# Nanobody substitutions against a CheY-like response regulator

The target, a CheY-like response regulator from Cytophaga (possibly one domain of it): MSKEIHFLLIDDDEDDREFFQFALEDINRNIGYTGVESGYDALHLLKNGPQPDYIFLDLNMPGMSGRECLMELKKDRVFSHIPVIIFSTSSDPYDREETKKLGAIDFITKPTKTSELVKSLNTFLSNHLSPKI

The starting nanobody binder, numbered sequentially along its chain: QVQLVESGGGLVQPGGRLRLSCAASGFDLSKFRRQWYRQSPGTERELVAAIGFSGRYTDYGDSVKGRFTISRDNAKTTVYLEMNSLKPEDTATYYCSARNLKVHYWGRGTQVTVSS

Backbone model:
Amino acid sequence: MSKEIHFLLIDDDEDDREFFQFALEDINRNIGYTGVESGYDALHLLKNGPQPDYIFLDLNMPGMSGRECLMELKKDRVFSHIPVIIFSTSSDPYDREETKKLGAIDFITKPTKTSELVKSLNTFLSNHLSPKI
Amino acid sequence: QVQLVESGGGLVQPGGRLRLSCAASGFDLSKFRRQWYRQSPGTERELVAAIGFSGRYTDYGDSVKGRFTISRDNAKTTVYLEMNSLKPEDTATYYCSARNLKVHYWGRGTQVTVSS
């Protein structure tokens, strides 16, 4: 019936993973969601299961950083087609420019309120998804 | 089998208070979002309040902001709705629910009537 859009969030912060899920539950669309706590877990999931339609990626993670994870995703021929959106507390224009050069399609600065995250995700959906004809 | 059982409804005067409770059984809902919806005759069911699984994140319908408070006690698998400054337009059947992005469970509802 309706096509499910699946989001993968890569973020080591449990609170941010809950925050993201809570916002998705307020969006009036059929969205699947998987949250993982590391780039290593993300790569494992991608190799062993269905691929998401979009990856949301935190920049500041221990071990494999967000920048390193983006590079791994974009160098792998199997995963490089999956759109990656940076989801970070950073508002530094350098981070936005650098991640765009590395292959991210968008950059969302994490808001502090759930209502603002819902707005950001709805804006993302409007900008990156077409209505069905 | 998942069961959600609401309690605490009743008749109250305008400006009054009520506390609704919703106890869950039959499944581990500790990772589920918990919610209160309401419906008056001839209207669509509307979201009143929602609370994330840790209790950290909440959302409220515009008409109840500042008057109602949702909370949860995961040890008792119970969600609460504190309703203050009640108005006649708050009269409805109140349903608790538990959801994630895949499934949505509903209680049977409890009646709240605000009338002088």

Every structure and binding effect here is computed rather than measured, and remains a prediction however plausible it seems.

## The CDR2 surface

Problem. Binder Y57 in CDR2 rests against target E18, F19, F22 and T114 and hydrogen-bonds to the backbone of target D15. How does Y57→F compare with the starting design?

Solution. It outperforms the start in silico and becomes the incumbent. F57 gives up the hydrogen bond and the T114 contact, and lies against target D15, E18, F19 and F22. Beside two phenylalanines, a nonpolar ring probably fits better than one with a hydroxyl to accommodate.

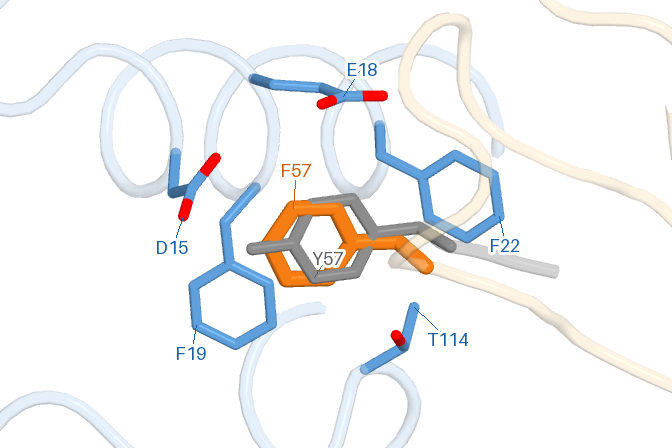
Y57→F beside target D15, E18, F19, F22 and T114, with the old side chain gray, the new one orange and target residues blue. Only one of the repeated predictions is pictured each time, with dashes for its possible hydrogen bonds; a bond that most other predictions lack is treated as absent in the text.

Problem. Binder A50, also in CDR2, sets its methyl group against target F22. What does A50→F do?

Solution. The calculation disfavors it, so A50 stays. F50 still meets F22, as binder F53 now does, and binder R33 and R56 gain salt bridges to target E25 and E14, respectively. Binder D59 moves off target F22 and D26. The shifts suggest that the larger ring nudges the whole interface out of its preferred fit.

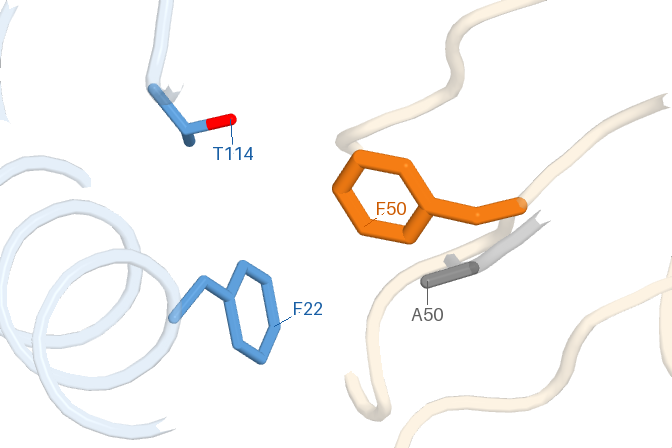
A50→F with target F22 and T114.

Problem. Binder T58 in CDR2 only grazes target F22 and T114. Does T58→Y change anything?

Solution. The variant is level with the incumbent by the score and is not kept. Y58 is just as marginal a contact, and binder D59 leaves target F22. The added ring apparently finds little target surface to cover.

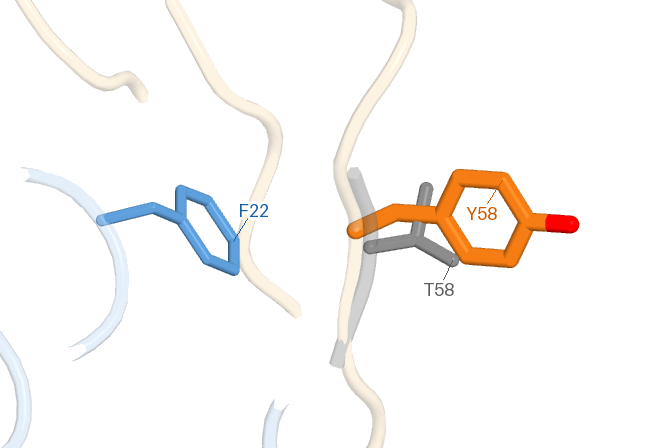
T58→Y with target F22.

Problem. Binder F53 in CDR2 leans on target E18 and makes a backbone hydrogen bond to it. How does F53→K fare?

Solution. It ties in silico, and F53 remains. K53 keeps both interactions but forms no salt bridge, despite the nearby acid. A backbone bond needs no particular side chain, which may explain the indifference.

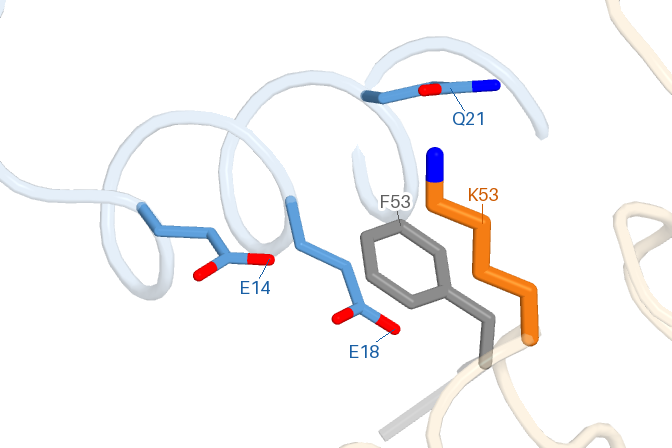
F53→K with target E14, E18 and Q21.

Problem. Binder G52 in CDR2 lies at the edge of contact with target E18 and F22. What follows from G52→I?

Solution. This variant is far inferior by the score and is dropped. No reliable binding pose emerges, so its contacts cannot be read. A bulky, branched side chain probably cannot fit where the loop passes so close to the target helix.

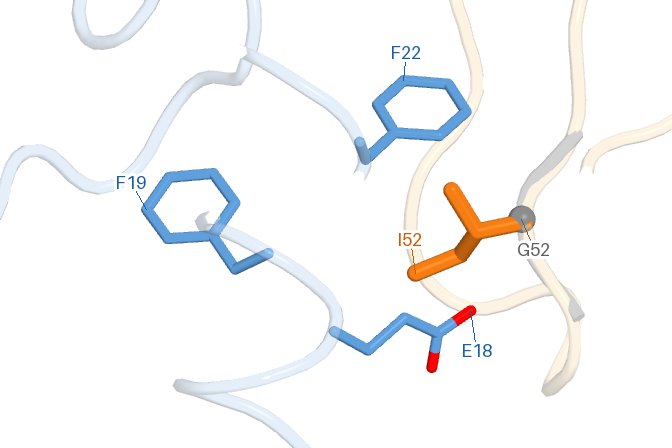
G52→I laid onto the earlier design's pose, with target E18, F19 and F22.

## CDR2 and position 101 of CDR3

Problem. Binder F57 covers target D15, E18, F19 and F22, while binder L101 in CDR3 nestles against target L24, E25 and Y33. What is the effect of F57→Y + L101→G?

Solution. The pair underperforms badly in silico and is discarded. The prediction settles on no dependable arrangement. Since restoring Y57 leaves L101→G as the only difference from the starting design, which does have a defined interface, losing the leucine's nonpolar contact is the likelier cause.

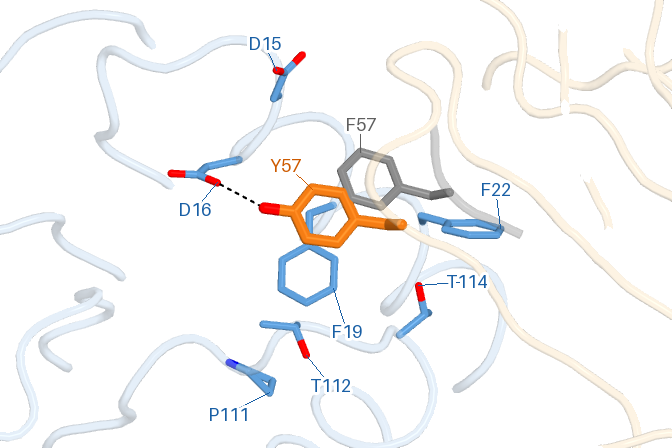
F57→Y with target D15, D16, F19, F22, P111, T112 and T114.

Problem. Binder A50 and F57 both touch target F22, and F57 also reaches target D15, E18 and F19. How does A50→L + F57→W compare?

Solution. The calculation strongly disfavors it, and the incumbent stands. L50 touches F22, while W57 keeps the old ring's partners and adds a hydrogen bond to the D15 backbone. Binder D59 again withdraws from target F22 and D26. Two enlarged side chains may crowd the same phenylalanine, though their effects cannot be separated.

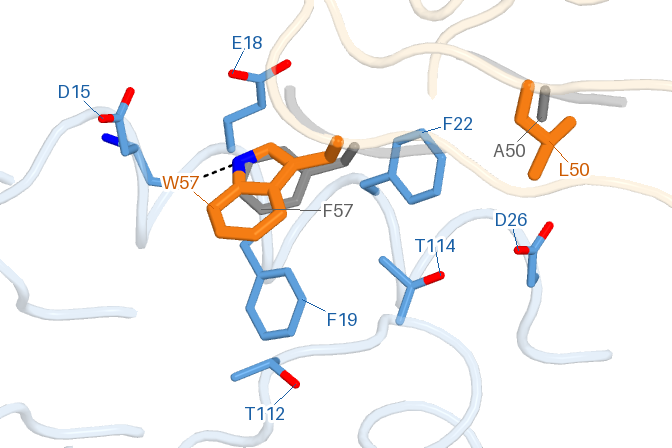
A50→L + F57→W with target D15, E18, F19, F22, D26, T112 and T114.

Problem. Binder I51 in CDR2 merely brushes target F22, and binder L101 sits on target L24, E25 and Y33. What comes of I51→M + L101→Y?

Solution. By the score it is much inferior, and neither substitution is kept. The complex cannot be modelled with confidence. Tyrosine may be too large for the leucine's site, or methionine may disturb the support beneath CDR2; this variant cannot say which.

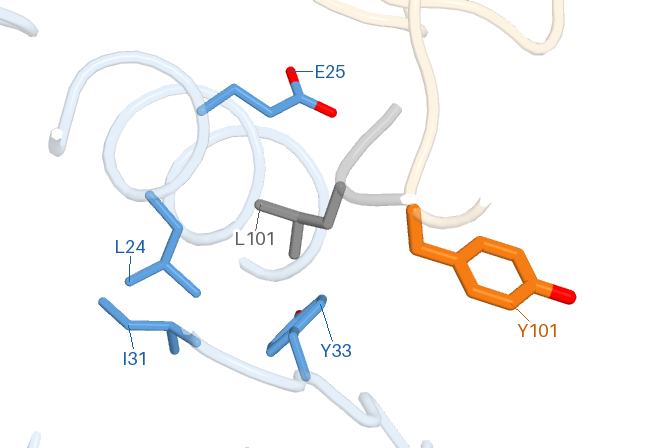
L101→Y laid onto the earlier design's pose, with target L24, E25, I31 and Y33.

Problem. Binder L101 spans target L24 and E25 on a helix and Y33 on a strand. How does its isomer do, in L101→I?

Solution. It underperforms by a wide margin in silico, so leucine stays. I101 makes only glancing contact with target L24, E25, I31, G32 and Y33. Isoleucine branches closer to the backbone and probably cannot fill the site as leucine does. Shape seems to matter here as well as hydrophobicity.

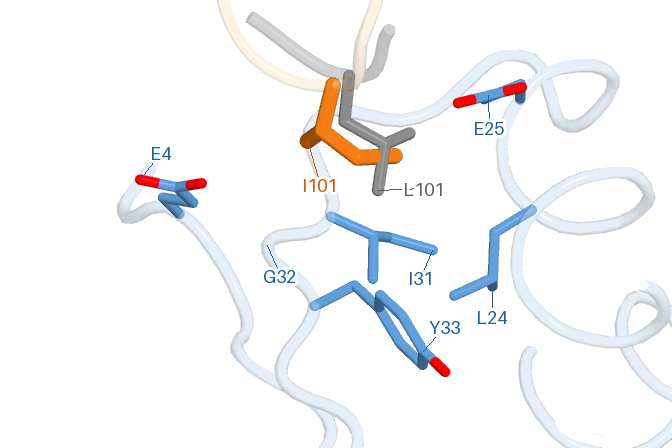
L101→I with target E4, L24, E25, I31, G32 and Y33.

## The acidic side chains of the target helix

Problem. Binder G52 has no side chain and only skims target E18 and F22. What does G52→S bring?

Solution. The calculation favors it, and it joins F57 in the incumbent. S52 hydrogen-bonds to target E18 and fits against both E18 and F22. Serine appears small enough for a gap that excludes isoleucine, and its hydroxyl gives the carboxylate a partner.

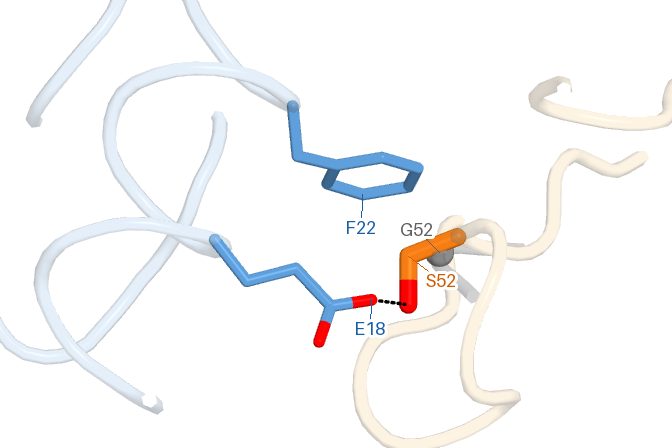
G52→S with target E18 and F22.

Problem. Binder R33 in CDR1 lies along target F22 and E25, hydrogen-bonds to the F22 backbone and pairs with target D26. Binder R56 in CDR2 touches target D15 and forms salt bridges with target E14, D15 and E18. How does R33→K + R56→K fare?

Solution. The variant is superior by the score, and both lysines are carried forward. K33 reproduces the arginine's contacts, while K56 loses only the bridge to E18. Both remain positive against an acidic surface, but the contacts do not explain the gain, and neither substitution can be credited alone.

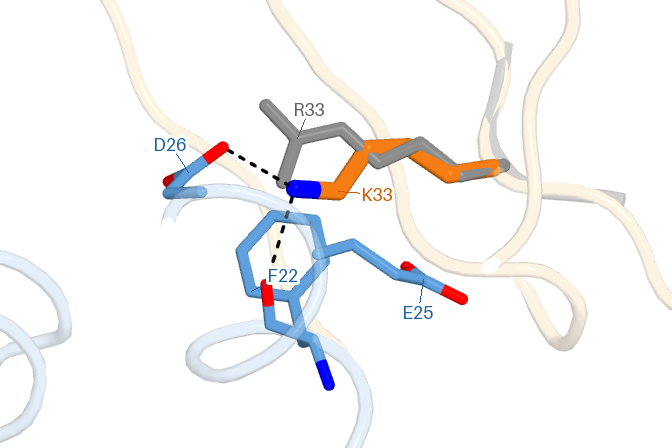
R33→K with target F22, E25 and D26.

Problem. Binder S52 hydrogen-bonds to target E18 and lies against it and target F22. What happens with S52→D?

Solution. It is heavily disfavored by the calculation, and serine is retained. D52 still touches F22, but the hydrogen bond is gone and its negative charge sits close to that of E18. This repulsion probably outweighs the salt bridge that binder K56 gains with E18.

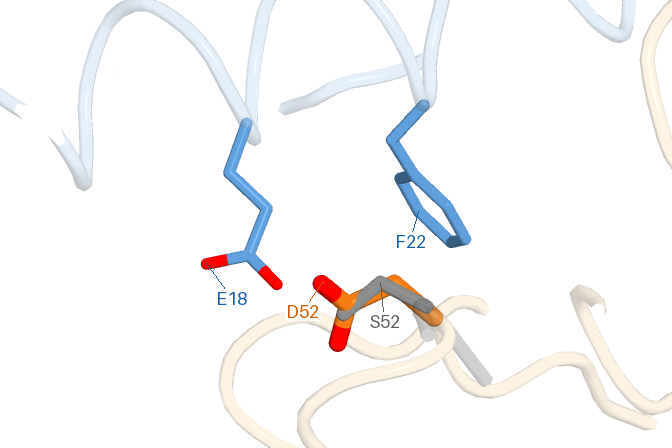
S52→D with target E18 and F22.

## Around target F19 and F22

Problem. The ring of binder F57 extends across target D15, E18, F19 and F22. What is the result of F57→L?

Solution. The variant underperforms in silico, leaving F57 in place. L57 reaches E18, F19 and F22 but not D15, and binder K56 no longer rests against D15 either. The smaller side chain presumably covers this patch less fully than a flat ring.

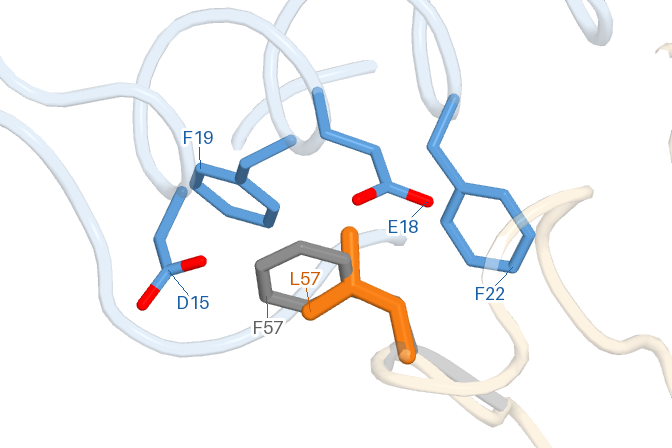
F57→L with target D15, E18, F19 and F22.

Problem. Binder A50 still contacts target F22. How does A50→W compare with the incumbent?

Solution. It is far inferior by the score and is set aside. No trustworthy pose is found. Together with the phenylalanine and leucine variants at this position, this suggests that F22 leaves little room for more than a methyl group.

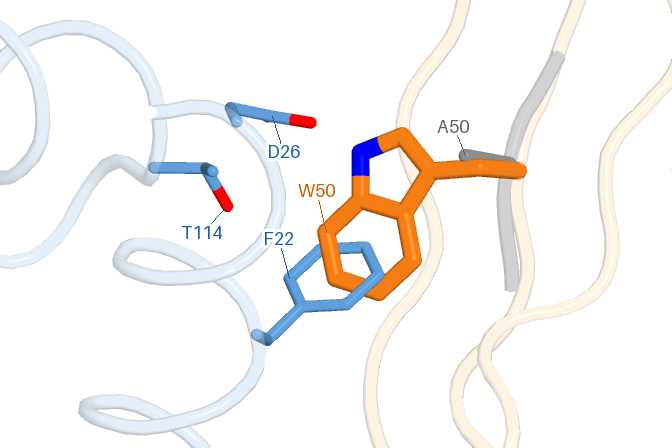
A50→W laid onto the earlier design's pose, with target F22, D26 and T114.

## The edges of the interface

Problem. Binder Q35 in CDR1 has no lasting contact with the target, and binder N100 in CDR3 lightly touches target E25. What does Q35→N + N100→H do?

Solution. The calculation disfavors the pair sharply, so the incumbent is unchanged. N35 likewise makes no steady contact, and H100 grazes target Q21 and E25. Binder L101 gains a backbone hydrogen bond to E25 but loses its snug fit against target L24 and E25. Dislodging that leucine is a plausible cause, and either substitution could be responsible.

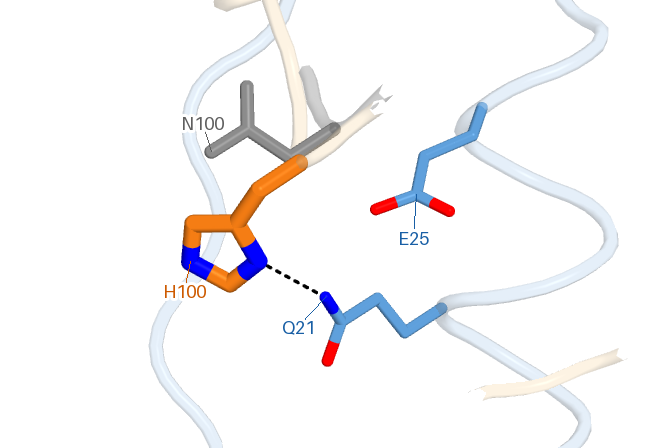
N100→H with target Q21 and E25.

Problem. Binder S54 in CDR2 hydrogen-bonds to target E18 through both backbone and side chain. Binder K102 in CDR3 forms a salt bridge with E4 in a target loop. How does S54→L + K102→R fare?

Solution. It greatly underperforms in silico and is not adopted. R102 preserves the bridge. L54 keeps the backbone bond and presses against target E14 and E18, and binder K56 now touches E18 too, but the hydroxyl's bond is lost. Putting a nonpolar group among acids is the more obvious suspect, although it is not tested alone.

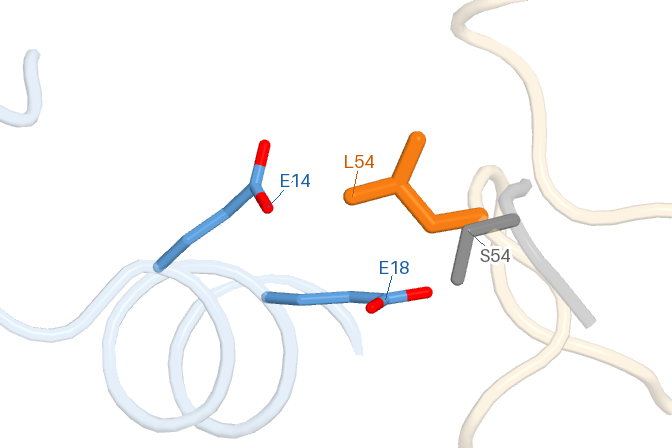
S54→L with target E14 and E18.

## What the target wants

The best design carries R33→K + G52→S + R56→K + Y57→F. It is far superior to the start by the score, and its interface is confidently predicted.

Its sequence: QVQLVESGGGLVQPGGRLRLSCAASGFDLSKFKRQWYRQSPGTERELVAAISFSGKFTDYGDSVKGRFTISRDNAKTTVYLEMNSLKPEDTATYYCSARNLKVHYWGRGTQVTVSS

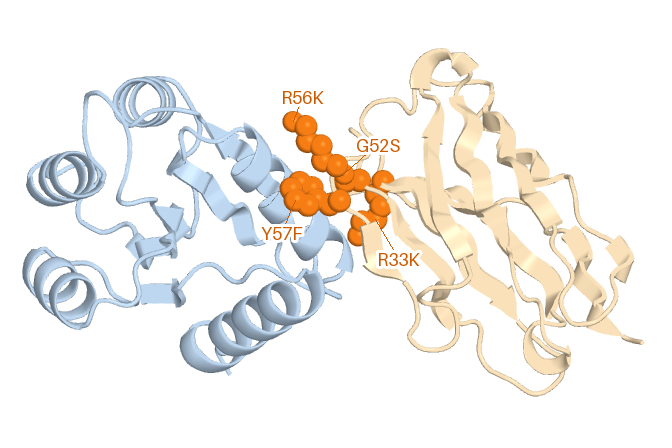
The whole final complex, with the target pale blue, the binder pale orange and the side chains that differ from the start as orange spheres.

The predictions favor a binder that covers target F19 and F22 closely while pairing with the acids around them. Binder position 57 does best with phenylalanine, ahead of tyrosine and leucine, and position 50 with a small alanine. At a second nonpolar site, formed by target L24 and Y33 beside E25, the calculation prefers leucine at binder position 101, and even its isomer is a poor replacement.

Target E18 is best served by small hydrogen-bond donors, the serines at binder positions 52 and 54. Positive side chains meet the other acids: binder K33 pairs with target D26, K56 with target E14 and D15, and K102 with target E4. Binder R99 adds a hydrogen bond to the backbone of target E25. Binder positions 53 and 58 each tolerate the one substitution tried, without benefit.

The predictions argue against bulk at binder positions 50 and 52, a negative charge beside target E18, and changes that loosen binder L101. They also caution that an added salt bridge or hydrogen bond need not improve a design when the surrounding fit suffers.